# Antibody Fv substitutions against an HTH cro/C1-type domain-containing protein

The target was an HTH cro/C1-type domain-containing protein from Paenibacillaceae.

Target sequence: MDKRILTLIGTRVREKRKERGLSQEELGEKAGFHFSYIGGVERSEKNITITNLQKIADALEVEIYELLISDNGYRTRSEKDEIIYIINQRLWTMSIRDLKKVIVFLKEIIGKKD

Starting Fv, numbered sequentially along each chain: VH: QVQLQESGPGLVKPSETLSLTCTVSGFSVSYGVLHWVRQAPGKGLEWLGVIYMDGGTHYNTPFTSRLTISVDTSKNQFSLKLSSVTAADTAVYYCARSRIGAFDHWGQGTLVTVSS VL: EIVLTQSPDFQSVTPKEKVTITCRASQSVSTSLHWYQQKPDQSPKLLIKHASTLESGIPSRFSGSGSGTDFTLTINSLEAEDAATYYCQQSKKSPRTFGQGTKLEIK

All structures and outcomes described here were predicted computationally, and none was tested by experiment.

## Step 1: VH Asp54 to Arg, VL Lys93 to Ser, VL Ser94 to Lys

Changing VH Asp54 to Arg, VL Lys93 to Ser and VL Ser94 to Lys lowered predicted affinity relative to the starting design. VH Asp54 had rested against target Phe33 and Tyr37 and hydrogen-bonded to the backbone of target His34. The VL Ser94 backbone had hydrogen-bonded to target Glu25, which VL Lys93 only grazed. The variant could not be placed reliably. A long, positive arginine was plausibly a poor replacement for a short hydrogen-bond acceptor, but its effect was not isolated.

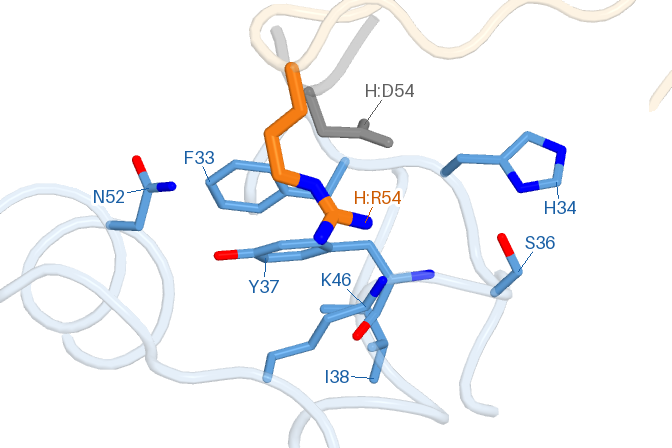
VH Asp54 to Arg overlaid on the earlier pose, with the old side chain gray, the new one orange and target residues, including Phe33, His34 and Tyr37, blue. Here and below, any dashes link polar atoms that lie close in one sampled model; the discussion ignores those that don't recur across predictions.

## Step 2: VH Tyr52 to Val, VH Ile100 to Met, VL Ser91 to Gly

Together, VH Tyr52 to Val, VH Ile100 to Met and VL Ser91 to Gly gave a poorer predicted binder. VH Tyr52, in CDR-H2, had hydrogen-bonded to target Glu29 and lain across it and the target loop of Gly32, Phe33 and His34. VH Ile100 had leaned on target Lys30, while VL Ser91 scarcely reached target Glu29. No dependable binding geometry emerged. Valine lacks both the ring and the hydroxyl of tyrosine, which may have contributed.

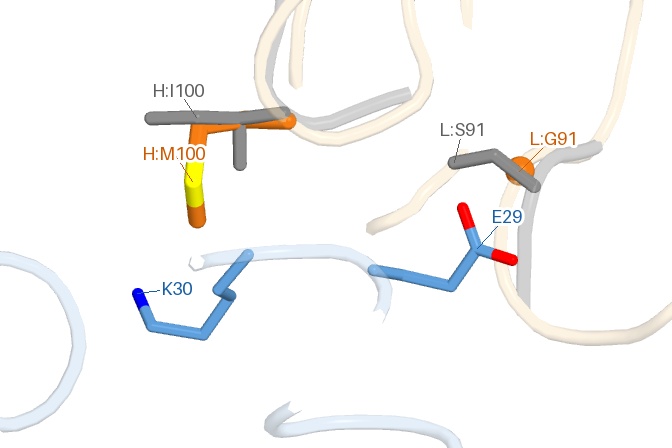
VH Ile100 to Met and VL Ser91 to Gly overlaid on the earlier pose, beside target Glu29 and Lys30.

## Step 3: VH Met53 to Asn

On its own, VH Met53 to Asn was predicted to weaken binding. This CDR-H2 methionine had shared a backbone-to-backbone hydrogen bond with target Gly32 and nestled against target Gly32, Phe33 and Lys55. The new contacts were uncertain, but a shorter, polar side chain probably covered the phenyl ring and the lysine's hydrocarbon stem less well.

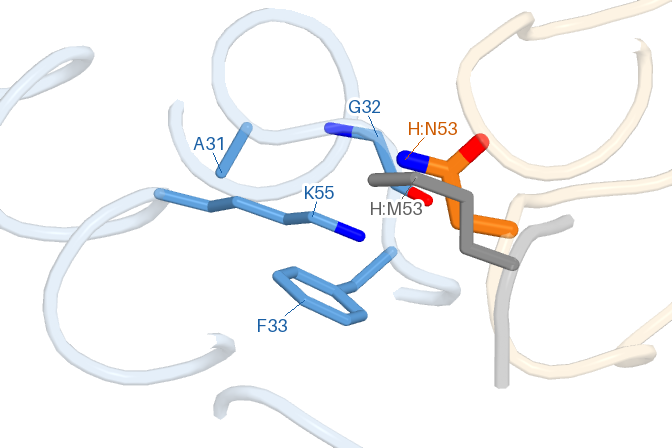
VH Met53 to Asn near target Ala31, Gly32, Phe33 and Lys55.

## Step 4: VH Tyr52 to Lys, VL Ser94 to Arg, VL Arg96 to His

The predicted effect of VH Tyr52 to Lys, VL Ser94 to Arg and VL Arg96 to His was negative, so the starting design remained the best design so far. Target Glu29 had been held by both a hydrogen bond from VH Tyr52 and a salt bridge from VL Arg96, with VL Ser94 bonded to nearby target Glu25. Replacing both partners of one carboxylate was a likely cost, although the variant had no trustworthy pose to confirm it.

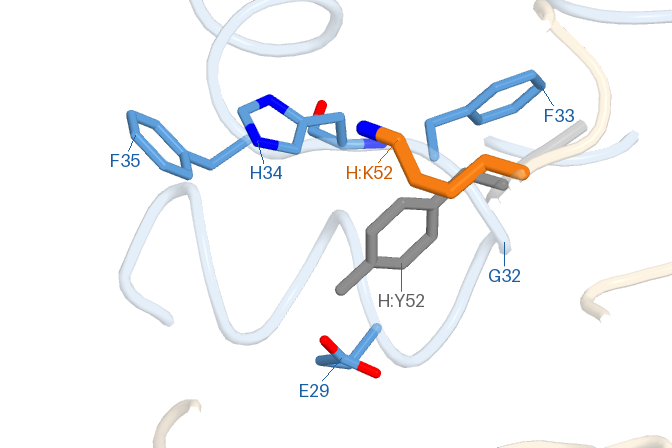
VH Tyr52 to Lys overlaid on the earlier pose, with target Glu29 and Gly32 through Phe35.

## Step 5: VH Tyr31 to Asp

With VH Tyr31 changed to Asp, predicted affinity was higher. The CDR-H1 tyrosine had only brushed target Thr51 and Lys55, whereas aspartate formed a salt bridge with that lysine. The gain seemed to come from exchanging a bulky, little-used ring for a charge complementary to the target helix. VH Asp31 was carried forward.

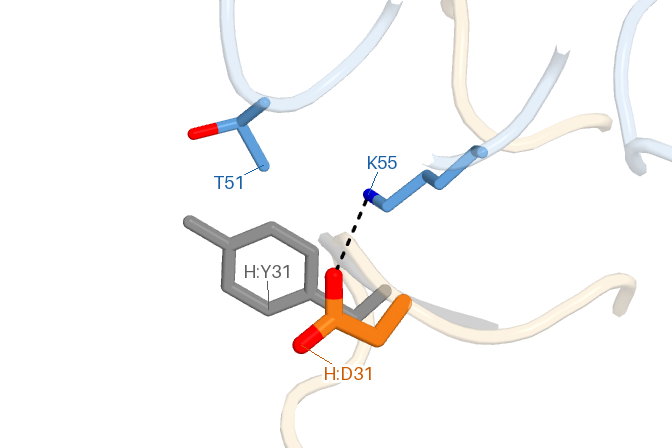
VH Tyr31 to Asp beside target Thr51 and Lys55.

## Step 6: VL Lys92 to Arg

VL Lys92 to Arg, in CDR-L3, made a poorer predicted binder than the best design so far and was dropped. Lysine had formed a salt bridge with target Glu26. Arginine kept the bridge and also packed against the glutamate, so the contacts did not explain the loss.

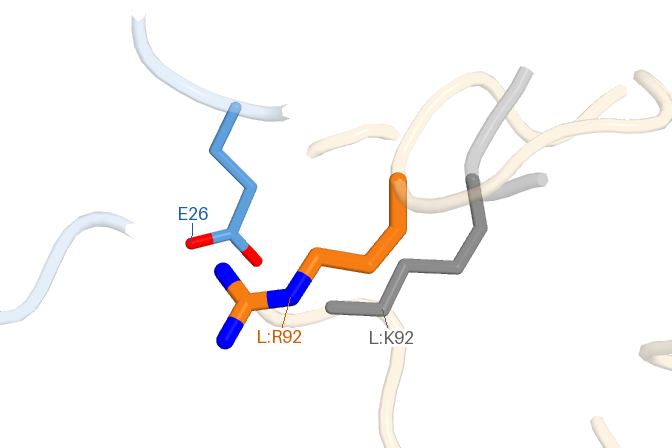
VL Lys92 to Arg beside target Glu26.

## Step 7: VH Asp54 to Tyr

Predicted affinity was far lower after VH Asp54 to Tyr. Aspartate had fitted beside target Phe33 and Tyr37 while bonding to the target His34 backbone, and the tyrosine variant found no convincing placement. A large ring probably could not occupy that space and reproduce the hydrogen bond.

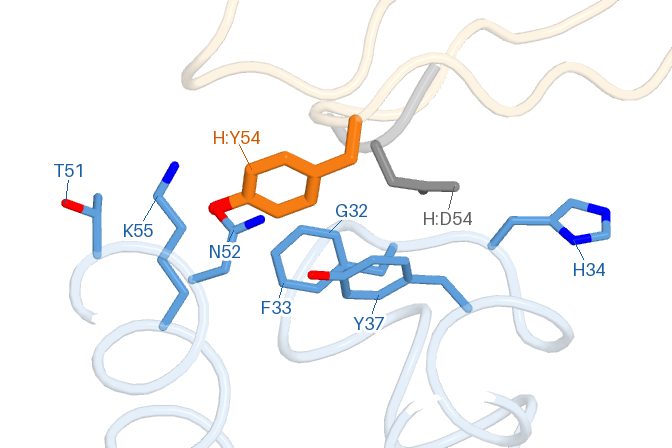
VH Asp54 to Tyr overlaid on the earlier pose, among target residues including Phe33, His34 and Tyr37.

## Step 8: VH Ser30 to Pro, VH Asp54 to Asn, VH Thr57 to Ser

The combination of VH Ser30 to Pro, Asp54 to Asn and Thr57 to Ser was predicted to weaken binding greatly and was not kept. VH Ser30 had made no consistent contact and VH Thr57 had only skimmed target His34, so of the three only VH Asp54 had gripped the target loop. The new arrangement was unresolved. Proline might have distorted CDR-H1, or the lost charge might have mattered, but this step could not separate the causes.

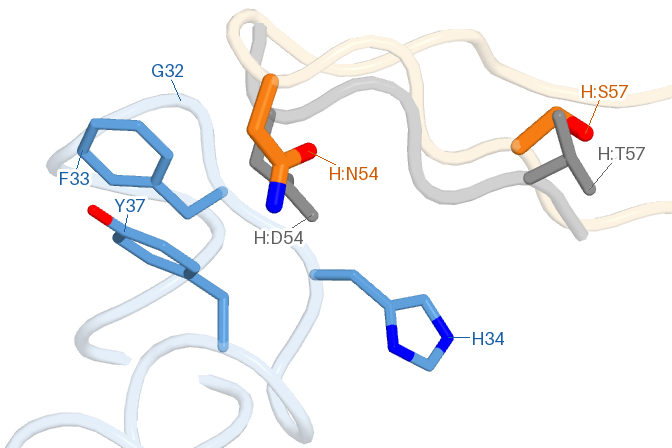
VH Asp54 to Asn and VH Thr57 to Ser near target Gly32, Phe33, His34 and Tyr37.

## Step 9: VH Met53 to Leu, VH Asp54 to Asn, VH Ile100 to Leu

The combination of VH Met53 to Leu, Asp54 to Asn and Ile100 to Leu had a positive predicted effect, and all three were carried forward. VH Leu53 preserved methionine's backbone bond and its packing with target Gly32, Phe33 and Lys55. VH Asn54 preserved aspartate's contacts, showing that asparagine could be accommodated here.

In CDR-H3, VH Ile100 had by then been making only a glancing contact with target Glu29, whereas leucine settled against target Lys30, Asp58 and Ala59. VL Ser94 also gained a hydrogen bond to target Glu29, and VL Arg96 gained one to that residue's backbone. Leucine's different branching may have suited the helical surface, but no single substitution could be credited.

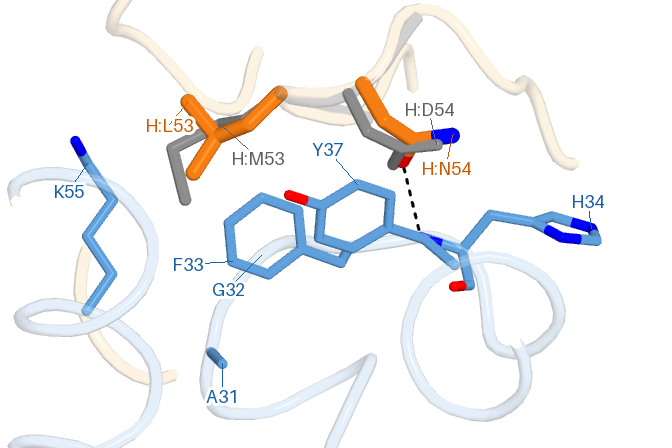
VH Met53 to Leu and VH Asp54 to Asn with target Ala31 through His34, Tyr37 and Lys55.

## Step 10: VH Tyr52 to Phe

VH Tyr52 to Phe lowered predicted affinity. The ring still covered target Glu29, Gly32, Phe33 and His34, but without the hydroxyl the hydrogen bond to Glu29 disappeared. VL Lys93 gained packing and a salt bridge with target Glu26, apparently too little to compensate, and the tyrosine stayed.

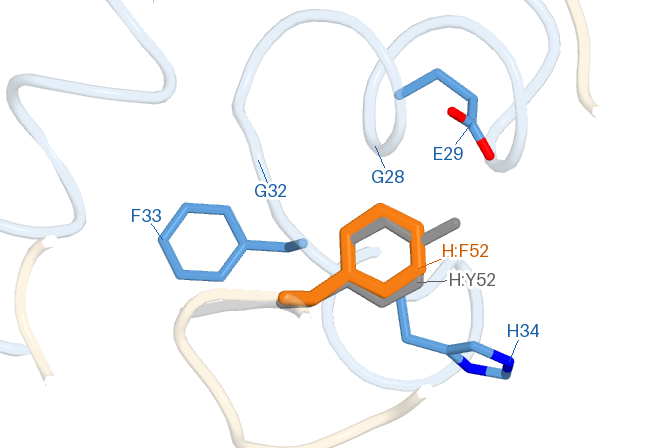
VH Tyr52 to Phe against target Glu29, Gly32, Phe33 and His34.

## Step 11: VH Leu53 to Gln, VH Arg99 to Leu, VH Leu100 to Asp

Changing VH Leu53 to Gln, Arg99 to Leu and Leu100 to Asp produced a much poorer predicted binder. VH Arg99 had lacked a stable target contact, but the two leucines had supplied nonpolar packing, one around target Phe33 and the other against target Lys30, Asp58 and Ala59. Polar replacements plausibly spoiled both patches, and VH Asp100 might have been repelled by target Asp58. With no reliable pose, these remained inferences.

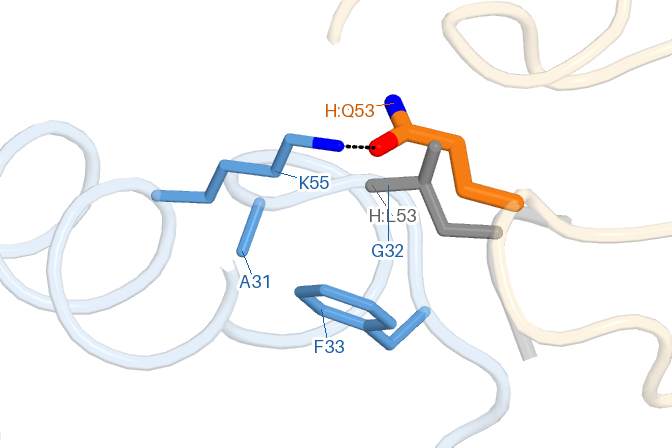
VH Leu53 to Gln near target Ala31, Gly32, Phe33 and Lys55.

## Step 12: VH Asn54 to Asp

VH Asn54 to Asp was predicted to strengthen binding, and this variant became the best design so far. Aspartate retained the bond to the target His34 backbone and the contacts with target Phe33 and Tyr37, and added packing against His34. The two side chains are similar in size, so the carboxylate may simply have been the stronger hydrogen-bond acceptor. The result also suggested that the gain in step 9 had come from one or both leucines.

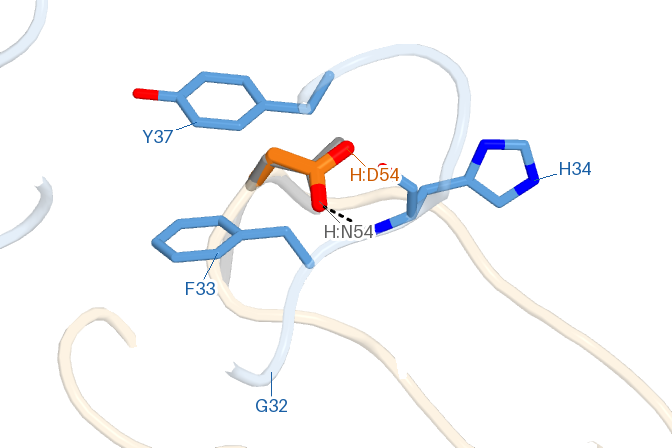
VH Asn54 to Asp beside target Gly32, Phe33, His34 and Tyr37.

## Step 13: VH Asp31 to Asn, VH Leu53 to Asn, VL Ser94 to Tyr

For VH Asp31 to Asn, VH Leu53 to Asn and VL Ser94 to Tyr, the predicted effect was strongly negative. Beforehand, VH Asp31 had retained only a faint contact with target Lys55, VH Leu53 had lain against target Gly32, Phe33 and Lys55, and VL Ser94 had hydrogen-bonded to target Glu29. The variant's contacts could not be established. Asparagine at VH 53 had already been unfavorable alone, and the lost charge or the bulky tyrosine may have added to the cost.

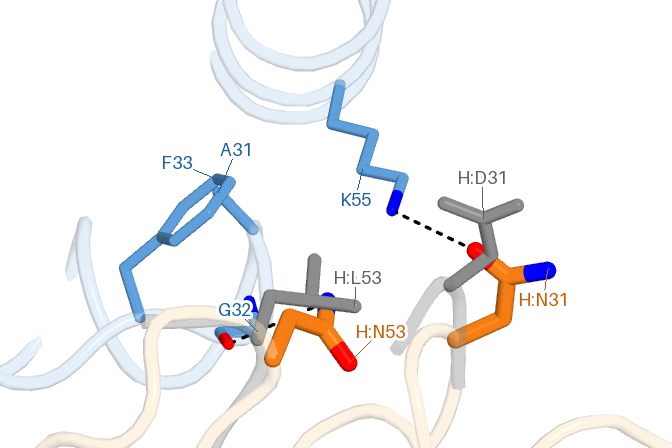
VH Leu53 to Asn and VH Asp31 to Asn near target Ala31, Gly32, Phe33 and Lys55.

## Step 14: VH Val33 to Ile

VH Val33 to Ile, in CDR-H1, left predicted affinity much lower. Both side chains sat against target Gly32, so the contacts alone offered no explanation. Glycine allows a very close approach, and one extra carbon may have crowded the target backbone or neighboring binder residues.

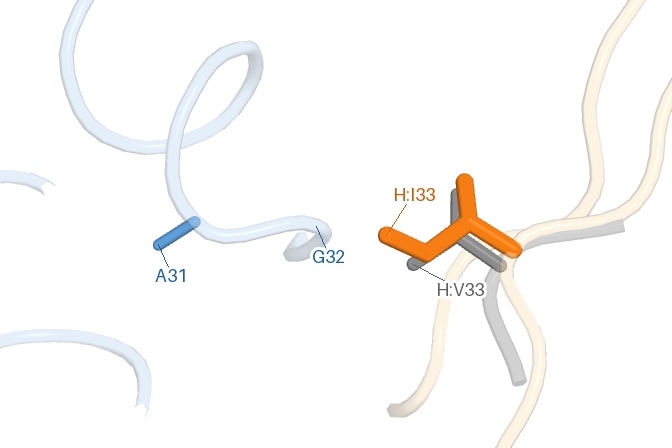
VH Val33 to Ile beside target Ala31 and Gly32.

## Step 15: VH Tyr52 to Phe

VH Tyr52 to Phe, this time alongside VH Asp54, was predicted to weaken binding sharply. As in step 10, the ring contacts survived, the hydrogen bond to target Glu29 was lost, and VL Lys93 gained a salt bridge with target Glu26. Losses in both backgrounds pointed to the value of the hydroxyl, although the reason for the larger penalty here was unclear.

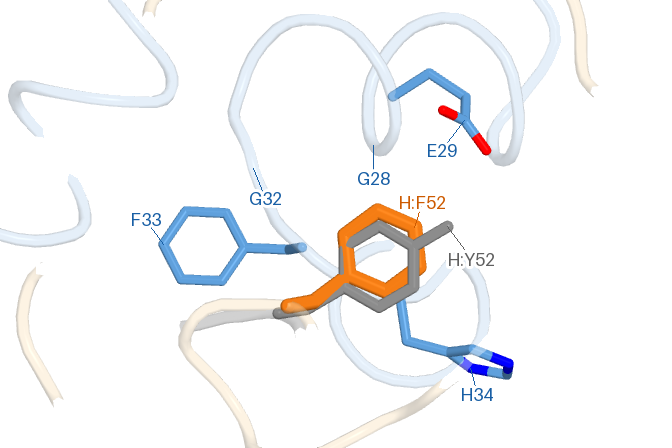
VH Tyr52 to Phe with target Gly28, Glu29 and Gly32 through His34.

## Step 16: VH Tyr52 to Thr

VH Tyr52 to Thr gave a far poorer predicted binder. Its position on the target was uncertain. Threonine has a hydroxyl, but it was probably too short to reach target Glu29 as tyrosine had, and it offered no ring to cover target Gly32 through His34.

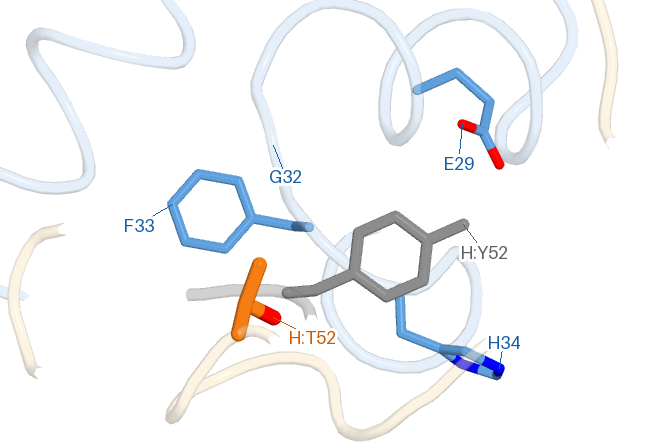
VH Tyr52 to Thr overlaid on the earlier pose, near target Glu29, Gly32, Phe33 and His34.

## The design with VH Tyr31 to Asp, Met53 to Leu and Ile100 to Leu

The variant from step 12 ranked best overall. Its predicted affinity was far higher than that of the starting design, and its interface was modelled with moderate confidence.

Final sequence: VH: QVQLQESGPGLVKPSETLSLTCTVSGFSVSDGVLHWVRQAPGKGLEWLGVIYLDGGTHYNTPFTSRLTISVDTSKNQFSLKLSSVTAADTAVYYCARSRLGAFDHWGQGTLVTVSS VL: EIVLTQSPDFQSVTPKEKVTITCRASQSVSTSLHWYQQKPDQSPKLLIKHASTLESGIPSRFSGSGSGTDFTLTINSLEAEDAATYYCQQSKKSPRTFGQGTKLEIK

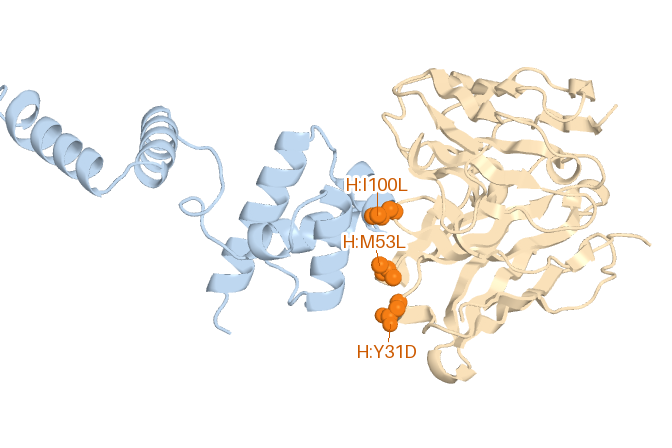
The whole final complex, with the target pale blue, the binder pale orange and the side chains that differ from the start as orange spheres.

## What the predictions favored for this target

The predictions favored a close fit around target Glu29 and the target loop from Gly32 to His34. That meant a compact valine at VH 33, tyrosine with both ring and hydroxyl at VH 52, a nonpolar side chain such as leucine at VH 53, and a short acceptor at VH 54, preferably aspartate.

Around this core, the preferred design placed VH Leu100 against the target's helical surface, with VL Ser94 and VL Arg96 bonding to target Glu29, although none of these was varied alone. Lysine was favored over arginine at VL 92, near target Glu26. Aspartate was favored over tyrosine at VH 31, even though its salt bridge to target Lys55 did not persist in later models.

The predictions argued against extra bulk at VH 33 or VH 54, polar side chains at VH 53, and every tested replacement of VH Tyr52. Even conservative substitutions that preserved most contacts could lower predicted affinity.